Mutations in a minibinder against nicotinate-nucleotide adenylyltransferase

The target was nicotinate-nucleotide adenylyltransferase from Cyanophyceae.

Target sequence: MTKIALFGTSADPPTVGHQSIIEWLTGLYDYVAVWASDNPFKQHQSILSERQRMLALLVQDSQQRHQQVGLRPELSHSKTLFTVQQAQQLWPQAELTLVVGSDVVTTLPHWYGVETLFQQVQLLILHRPDAQLDPNALIALQRLGAQFAIANFQGPPVSSSHYRHTGDINDVPPAIAAYIQQHHLYSWNVPHPHLDESPQPLLLTTPPQP

Starting binder sequence: MSKKEILEKMEKFSKEDWKEVNKIAKEAGPLILPPTELILKVLAKKEGISLEEAIEKLKKEEKQ

Structure prediction before any mutation:
Amino acid sequence: MTKIALFGTSADPPTVGHQSIIEWLTGLYDYVAVWASDNPFKQHQSILSERQRMLALLVQDSQQRHQQVGLRPELSHSKTLFTVQQAQQLWPQAELTLVVGSDVVTTLPHWYGVETLFQQVQLLILHRPDAQLDPNALIALQRLGAQFAIANFQGPPVSSSHYRHTGDINDVPPAIAAYIQQHHLYSWNVPHPHLDESPQPLLLTTPPQP
Amino acid sequence: MSKKEILEKMEKFSKEDWKEVNKIAKEAGPLILPPTELILKVLAKKEGISLEEAIEKLKKEEKQ
């Protein structure tokens, strides 16, 4: 049975953290399908086409080390059930695993068509040391029939939100840093009035997928 | 262990039991842990027995 990991991310921008996850997944699965997510409830600073292009650069770099990684922009749907149903059409004989961060576990039971989703895909929950597993969410996942496992994954301590505020070039692969500079992406690269008011780091939040 | 039995155990866990779940997950390294294994590890620690002993106890309960 071919095992395929499905990894959608906002990629706003893609970071060395995303790269670390993708390359780690290549050790566990026969193929890693990656796409830039189209979540209408998340306020992205870069439009989907720019995020897909940056993610293509990250995947191309990872492909130099791991051939079983591919960018799959056709999987970018606003509802994950549609993503999984399209993945089933692409790979009808594969065992599909949806890879999610622990930060979405609390909202995951409320996703569109979630019971149907859980019948069609296994879950891998990436647990970060600084996050808490919400008991009520895990109970809800179990009650809804999810087949899931928890991976204790410690990647580089980076986030897209932190990068958007600081521009720390070590947070992103060099090709993506060059792309960001060339295309003038992100607010720290353009003057903005909010920079005069004690700026606060953006908290990483993943809104529910309707 | 059946999905129903796992769910019943999870629903009876106290706040302290869930703190132990999080501690085990943090300390496990890059292991993939199914929910059954996490629950069994917490139960084994509460009873002061090995994981292997906890598994054997549950196999005996399932045969009833």
């Amino acid at each position: 049975m071919t095992k395929i990991a499905l990894f959608g991310t906002s990629a706003d921008p893609p970071t060395v953290g995303h790269q670390s996850i993708i390359e780690w997944l290549t050790g566990l699965y026969d193929y890693v399908a990656v796409w830039a997510s189209d979540n209408p409830f998340k306020q992205h600073q870069s439009i989907l086409s720019e995020r897909q292009r940056m993610l293509a650069l990250l995947v191309q770099d990872s492909q130099q080390r791991h051939q079983q990684v591919g960018l799959r922009p056709e999987l970018s749907h606003s509802k994950t059930l549609f993503t999984v149903q399209q993945a089933q059409q692409l790979w009808p004989q594969a065992e599909l695993t949806l890879v999610v961060g622990s930060d979405v576990v609390t909202t995951l039971p409320h996703w569109y068509g979630v019971e149907t989703l859980f019948q069609q895909v296994q879950l891998l929950i990436l647990h970060r040391p600084d996050a808490q597993l919400d008991p009520n969410a895990l109970i809800a996942l179990q009650r809804l029939g999810a087949q899931f496992a928890i991976a204790n994954f410690q990647g580089p301590p980076v986030s897209s939100s932190h990068y958007r505020h600081t521009g720390d070039i070590n947070d992103v692969p060099p090709a993506i840093a060059a792309y960001i500079q060339q295309h003038h992406l992100y607010s720290w690269n353009v003057p903005h009035p909010h920079l005069d008011e004690s700026p606060q780091p953006l908290l990483l939040t993943t809104p529910p997928q309707p | 262990m059946s999905k129903k039995e796992i769910l019943e155990k999870m629903e009876k866990f106290s706040k302290e039991d869930w703190k132990e779940v999080n501690k085990i997950a943090k300390e496990a390294g890059p292991l993939i842990l199914p929910p059954t294994e996490l629950i069994l590890k917490v139960l084994a620690k509460k009873e002061g027995i090995s994981l292997e002993e906890a598994i054997e106890k549950l196999k005996k309960e399932e045969k009833q």

All structures and outcomes described here came from computational prediction, not measurement, and real binding may differ.

With K3R, the binder was expected to bind more tightly. Lys3, in the binder's first helix, had only grazed the target's Gln142, Gly145 and Gln147. Arg3 hydrogen-bonded to the target backbone at Gln142 and Ala146 and lay against Gly145. The target passes from a helix into a loop here, and arginine's guanidinium group is well suited to bridging the backbone carbonyls that such places leave exposed, which probably explained the gain. This variant became the parent.

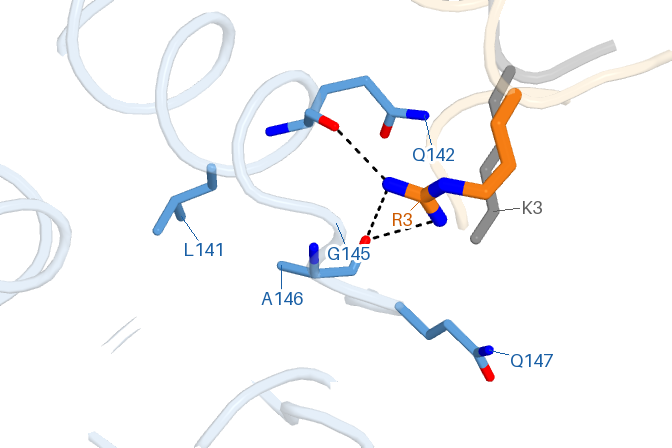
The K3R site, with the old side chain in gray, the new one in orange, and target residues Leu141, Gln142, Gly145, Ala146 and Gln147 in blue. Each close-up shows one of several predicted models, with close polar atoms joined by dashes; the text counts only contacts that most of the models share.

In the E11M/L33W/P35L variant, the predicted interaction with the target was greatly weakened. In the parent, Glu11 of the first helix formed a salt bridge with the target's Arg143, Leu33 in the loop after the second helix paired backbone to backbone with the target's Ile150, and Pro35 in the third helix rested on the target's Phe148. The variant could not be placed reliably on the target and was discarded. Methionine cannot make the salt bridge and tryptophan needs much more room than leucine, but no single mutation could be blamed.

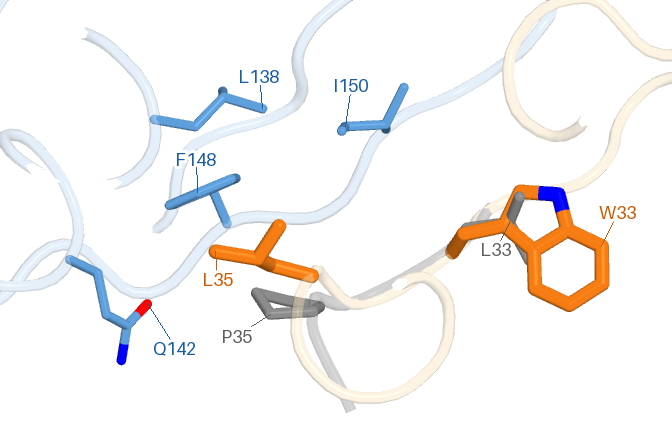
The L33W and P35L sites, with target residues Leu138, Gln142, Phe148 and Ile150.

The I6F/L7Y/M10I mutations were predicted to compromise affinity severely. All three lay in the binder's first helix, where it met a target helix: Ile6 had packed against Gln142, Leu7 against Gln142 and Arg143, and Met10 against Leu138, Ile139 and Gln142. No dependable binding mode remained. Introducing aromatic rings while replacing a flexible methionine with a branched isoleucine may have spoiled the fit between the helices, although these effects were not separated.

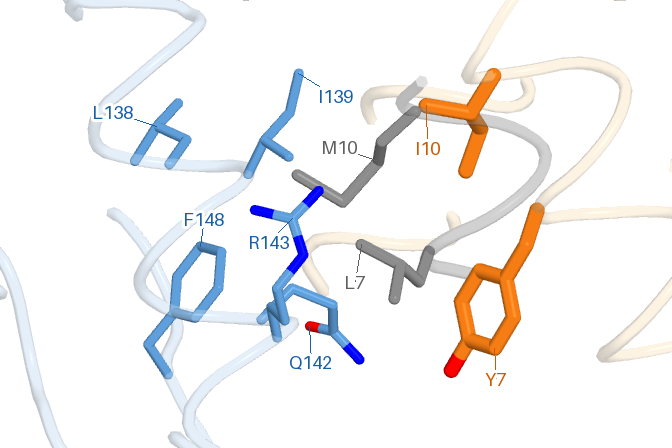
L7Y and M10I, overlaid on the parent's pose, with target residues Leu138, Ile139, Gln142, Arg143 and Phe148.

W18I made the binder bind much worse in the prediction. Trp18, in the second helix, had covered a hydrophobic patch formed by the target's Pro135, Leu138 and Ile139. With isoleucine, the binder had no well-defined position on the target. Hydrophobicity alone was evidently not enough, and the patch probably needed the reach and broad face of the indole ring.

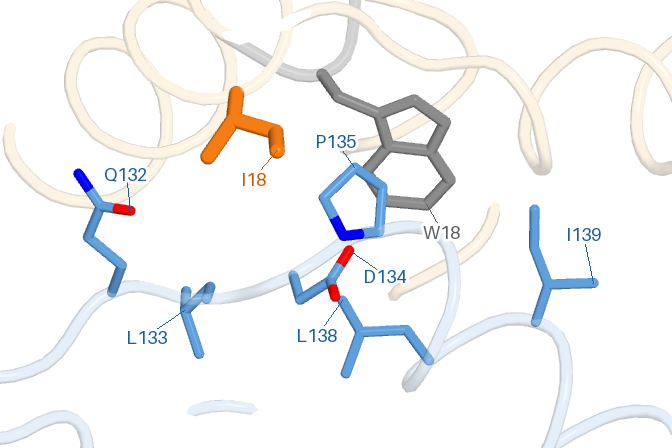
The W18I site, with target residues including Pro135, Leu138 and Ile139.

The modelled interaction between the target and the W18Y/A28S variant suffered badly. The binder's Ala28, in the second helix, had barely reached the target's Asn152, whereas Trp18 had been closely engaged with the hydrophobic patch. Again there was no trustworthy pose. Tyrosine is aromatic but smaller and more polar than tryptophan, so it was the likelier cause, though serine may also have destabilized the helix.

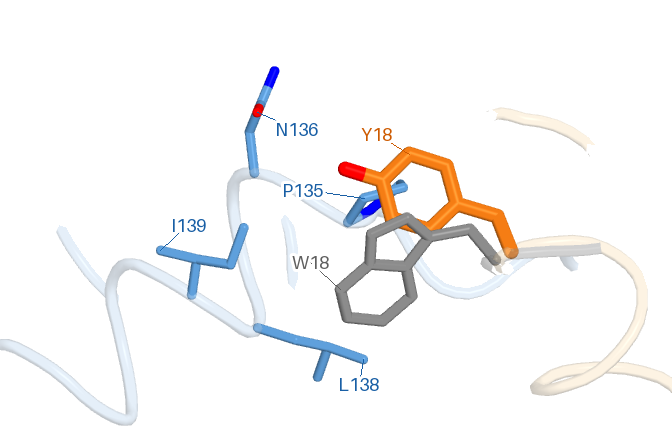
W18Y, overlaid on the parent's pose, with target residues Pro135, Asn136, Leu138 and Ile139.

For the R3Y variant, the computed result was a large loss of binding relative to the parent. The binder's Arg3 had been hydrogen-bonded to the target backbone at Gln142 and Ala146, and with tyrosine no convincing complex emerged. A rigid ring with one hydroxyl presumably could not stand in for a long, flexible, positively charged donor.

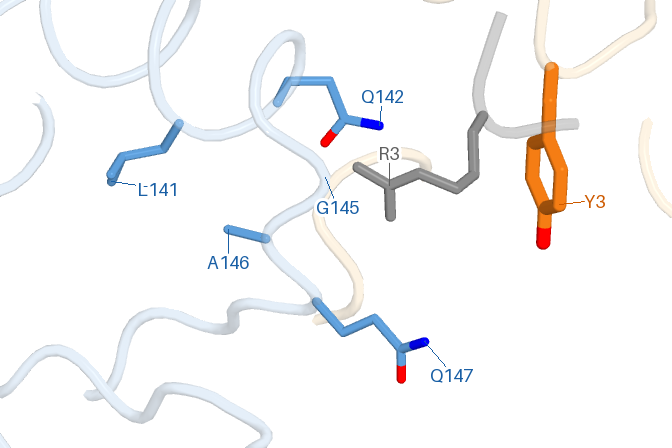
R3Y, overlaid on the parent's pose, with target residues Leu141, Gln142, Gly145, Ala146 and Gln147.

With E27R/G29A/P34S, the binder was expected to bind less tightly. At the end of its second helix, Arg27 made a backbone hydrogen bond to the target's Asn152, which Glu27 had only brushed. The two loop positions stayed marginal, Ala29 near the target's Asn152 and Ser34 near its Phe148 and Ala149. Other contacts shifted, however. The binder's Leu31 gained a backbone pairing with Asn152 while Lys26 lost its hydrogen bond there, Ile32 traded the target's Leu124 for Trp24 and Ala151, and Asn22 stopped packing on the target's Leu133. Replacing a glycine and a proline may have reshaped the loop, but this mixture of gains and losses did not clearly explain the decline.

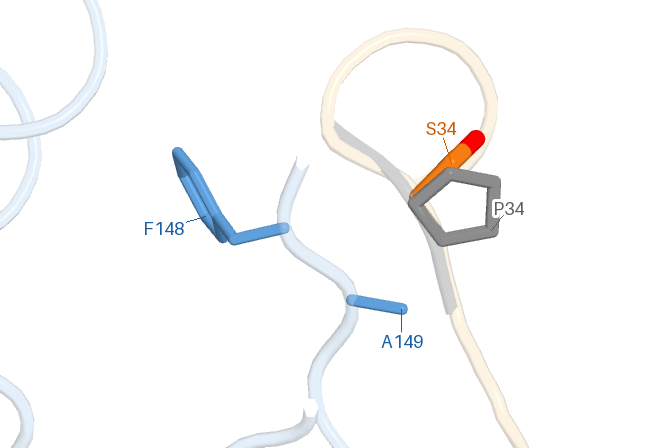
The P34S site, with target residues Phe148 and Ala149.

In the L38V variant, the predicted interaction was sharply weakened. Leu38, in the binder's third helix, had made only glancing contact with the target's Ile150, and the shorter valine made no consistent contact with the target. That seemed too little to account for so large an effect. Valine is a poorer helix former, and it may also have disturbed the binder's own packing.

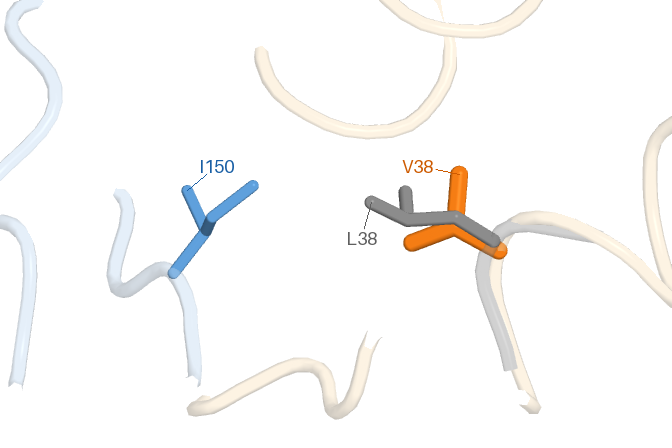
The L38V site, with target residue Ile150.

The E11G/I32M mutations were predicted to compromise affinity heavily. Glycine removed the binder's salt bridge to the target's Arg143 and probably loosened the first helix. Methionine replaced the compact loop residue Ile32, which had nestled against the target's Leu28 and Leu124. The variant found no reliable pose. Both variants that gave up Glu11 had now fared badly, although each carried other mutations that could have been responsible.

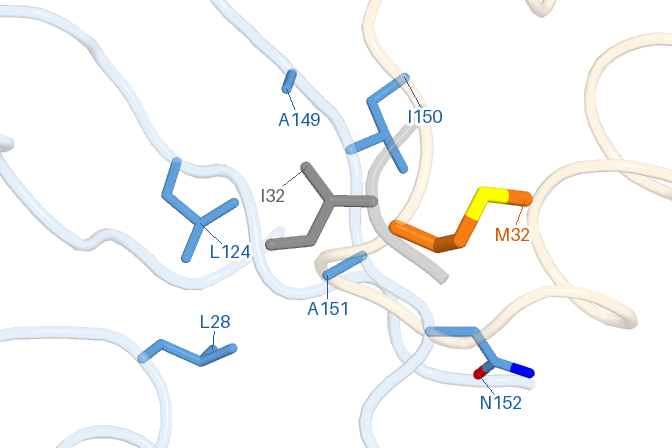
I32M, overlaid on the parent's pose, with target residues including Leu28, Leu124 and Ile150.

L7M made the binder bind far worse in the prediction. Leu7 had packed against the target's Gln142 and Arg143, and with methionine the binding mode became uncertain. Both target residues are polar but have aliphatic stems that a hydrophobic side chain can lie against. Since so conservative a mutation was not tolerated, leucine's branched shape probably mattered.

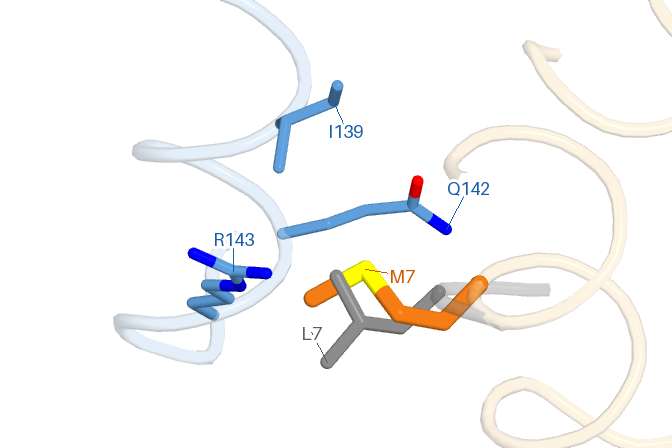
The L7M site, with target residues Ile139, Gln142 and Arg143.

The modelled interaction between the target and the P30G variant benefited greatly. Pro30, in the binder's loop, had only skimmed the target's Trp24 and Asn152, whereas Gly30 formed a backbone-to-backbone hydrogen bond with Asn152. Glycine restores the amide hydrogen that proline lacks and allows many more backbone angles, so it plausibly let the loop settle along the target's strand. This variant became the parent.

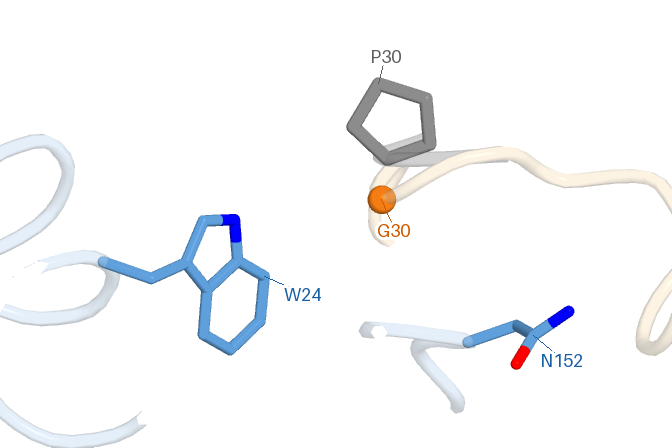
The P30G site, with target residues Trp24 and Asn152.

For the R3I variant, the computed result was a steep loss relative to the parent. Isoleucine's side chain could not reproduce Arg3's hydrogen bonds to the target backbone at Gln142 and Ala146, and the binder could no longer be placed with confidence. Taken with the lysine and tyrosine results, this suggested that the site favored a long, positively charged donor, arginine above all.

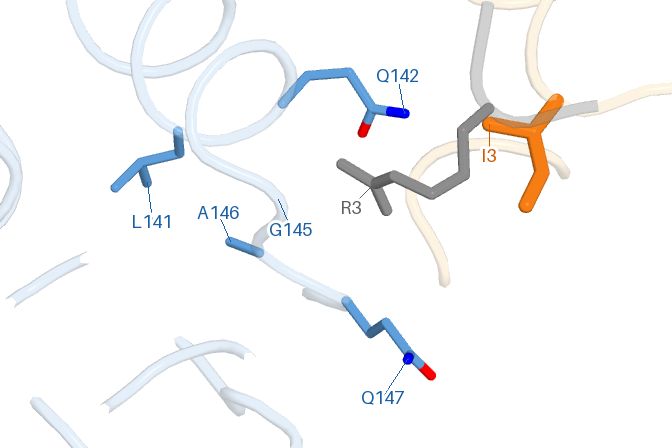
R3I, overlaid on the parent's pose, with target residues Leu141, Gln142, Gly145, Ala146 and Gln147.

With L33F, the binder was expected to bind much less tightly. Phe33 kept the backbone pairing that Leu33 had made with the target's Ile150, so the contacts did not explain the loss. An aromatic ring may have been too bulky for this part of the loop, which would also fit the earlier variant containing L33W.

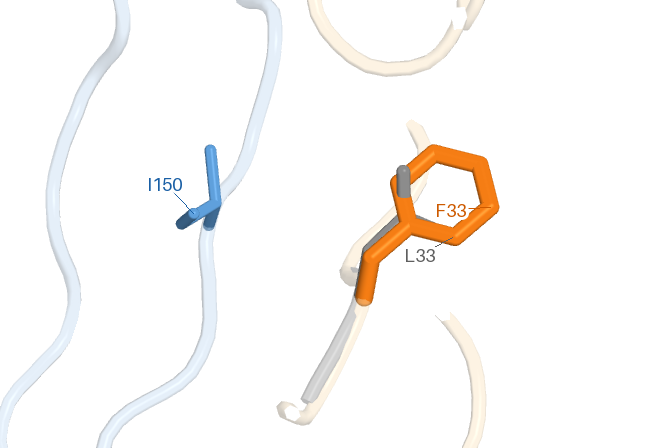
The L33F site, with target residue Ile150.

In the N22F/P35I variant, the predicted interaction was strengthened. Asn22, in the binder's second helix, had packed on the target's Leu133 and hydrogen-bonded to its backbone. Phe22 gave up that bond but spread across Leu133, Pro135 and Leu138, extending the hydrophobic cover provided by the binder's Trp18. Ile35 kept proline's packing on the target's Phe148 and added a backbone-to-backbone hydrogen bond with it, probably through its free amide hydrogen. The binder's Leu38 also settled onto the target's Ile150. In exchange, Ile6 lost its packing on the target's Gln142, and Ala25 and Gly30 lost their hydrogen bonds to Asn152. Either mutation could have driven the gain, and both were carried forward in the new parent.

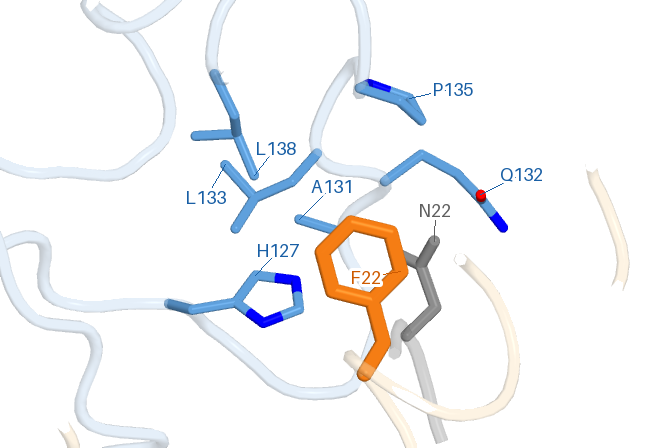
The N22F site, with target residues including Leu133, Pro135 and Leu138.

The E5M/L31K/I55V mutations were predicted to boost affinity. Binder positions 5 and 55, in the first and fourth helices, had no lasting contact with the target before or after, and Lys31 in the loop, like Leu31, only grazed the target's Ile150 and Ala151. The contacts therefore offered no explanation, and an indirect effect through the binder's own structure was only a possibility. All three mutations were kept.

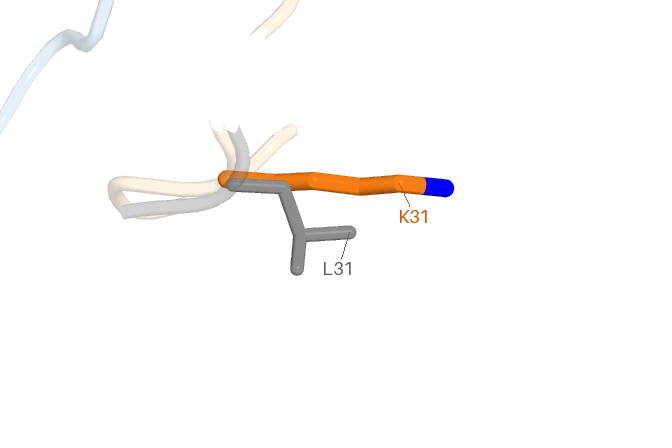
The L31K site, with no target residue close enough to be drawn.

The best design was thus K3R/E5M/N22F/P30G/L31K/P35I/I55V. It had a confidently modelled interface and was predicted to bind far better than the starting binder.

Final binder sequence: MSRKMILEKMEKFSKEDWKEVFKIAKEAGGKILPITELILKVLAKKEGISLEEAVEKLKKEEKQ

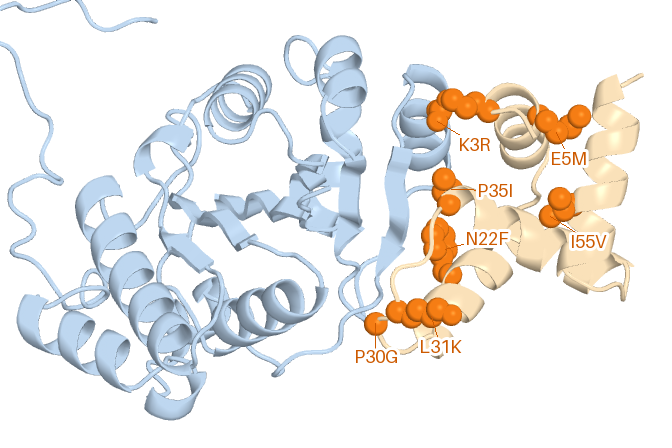
The whole final complex, with the target in pale blue, the binder in pale orange and the side chains that differ from the start as orange spheres.

The predictions favored a binder that gripped both the target helix spanning Pro135 to Arg143 and the neighboring strand carrying Phe148 and Ile150. On the helix side, they favored arginine at binder position 3 for the target backbone at Gln142 and Ala146, leucine at 7 against Gln142 and Arg143, and tryptophan at 18 over Pro135, Leu138 and Ile139. Met10 on the same helix, Glu11 opposite Arg143 and Phe22 reaching Leu133 also belonged to the favored set, though none was tested alone.

On the strand side, the predictions favored a flexible glycine at binder position 30 and aliphatic side chains beyond it: Ile32 against the target's Trp24 and Leu124, Leu33 and Ile35 pairing through their backbones with Ile150 and Phe148, and Leu38 resting on Ile150. The support for Ile32 and Ile35 came only from combined mutations. The things to avoid were tyrosine or isoleucine at 3, methionine at 7, a smaller side chain at 18, proline at 30, an aromatic ring at 33, valine at 38 and, less certainly, loss of the negative charge at 11.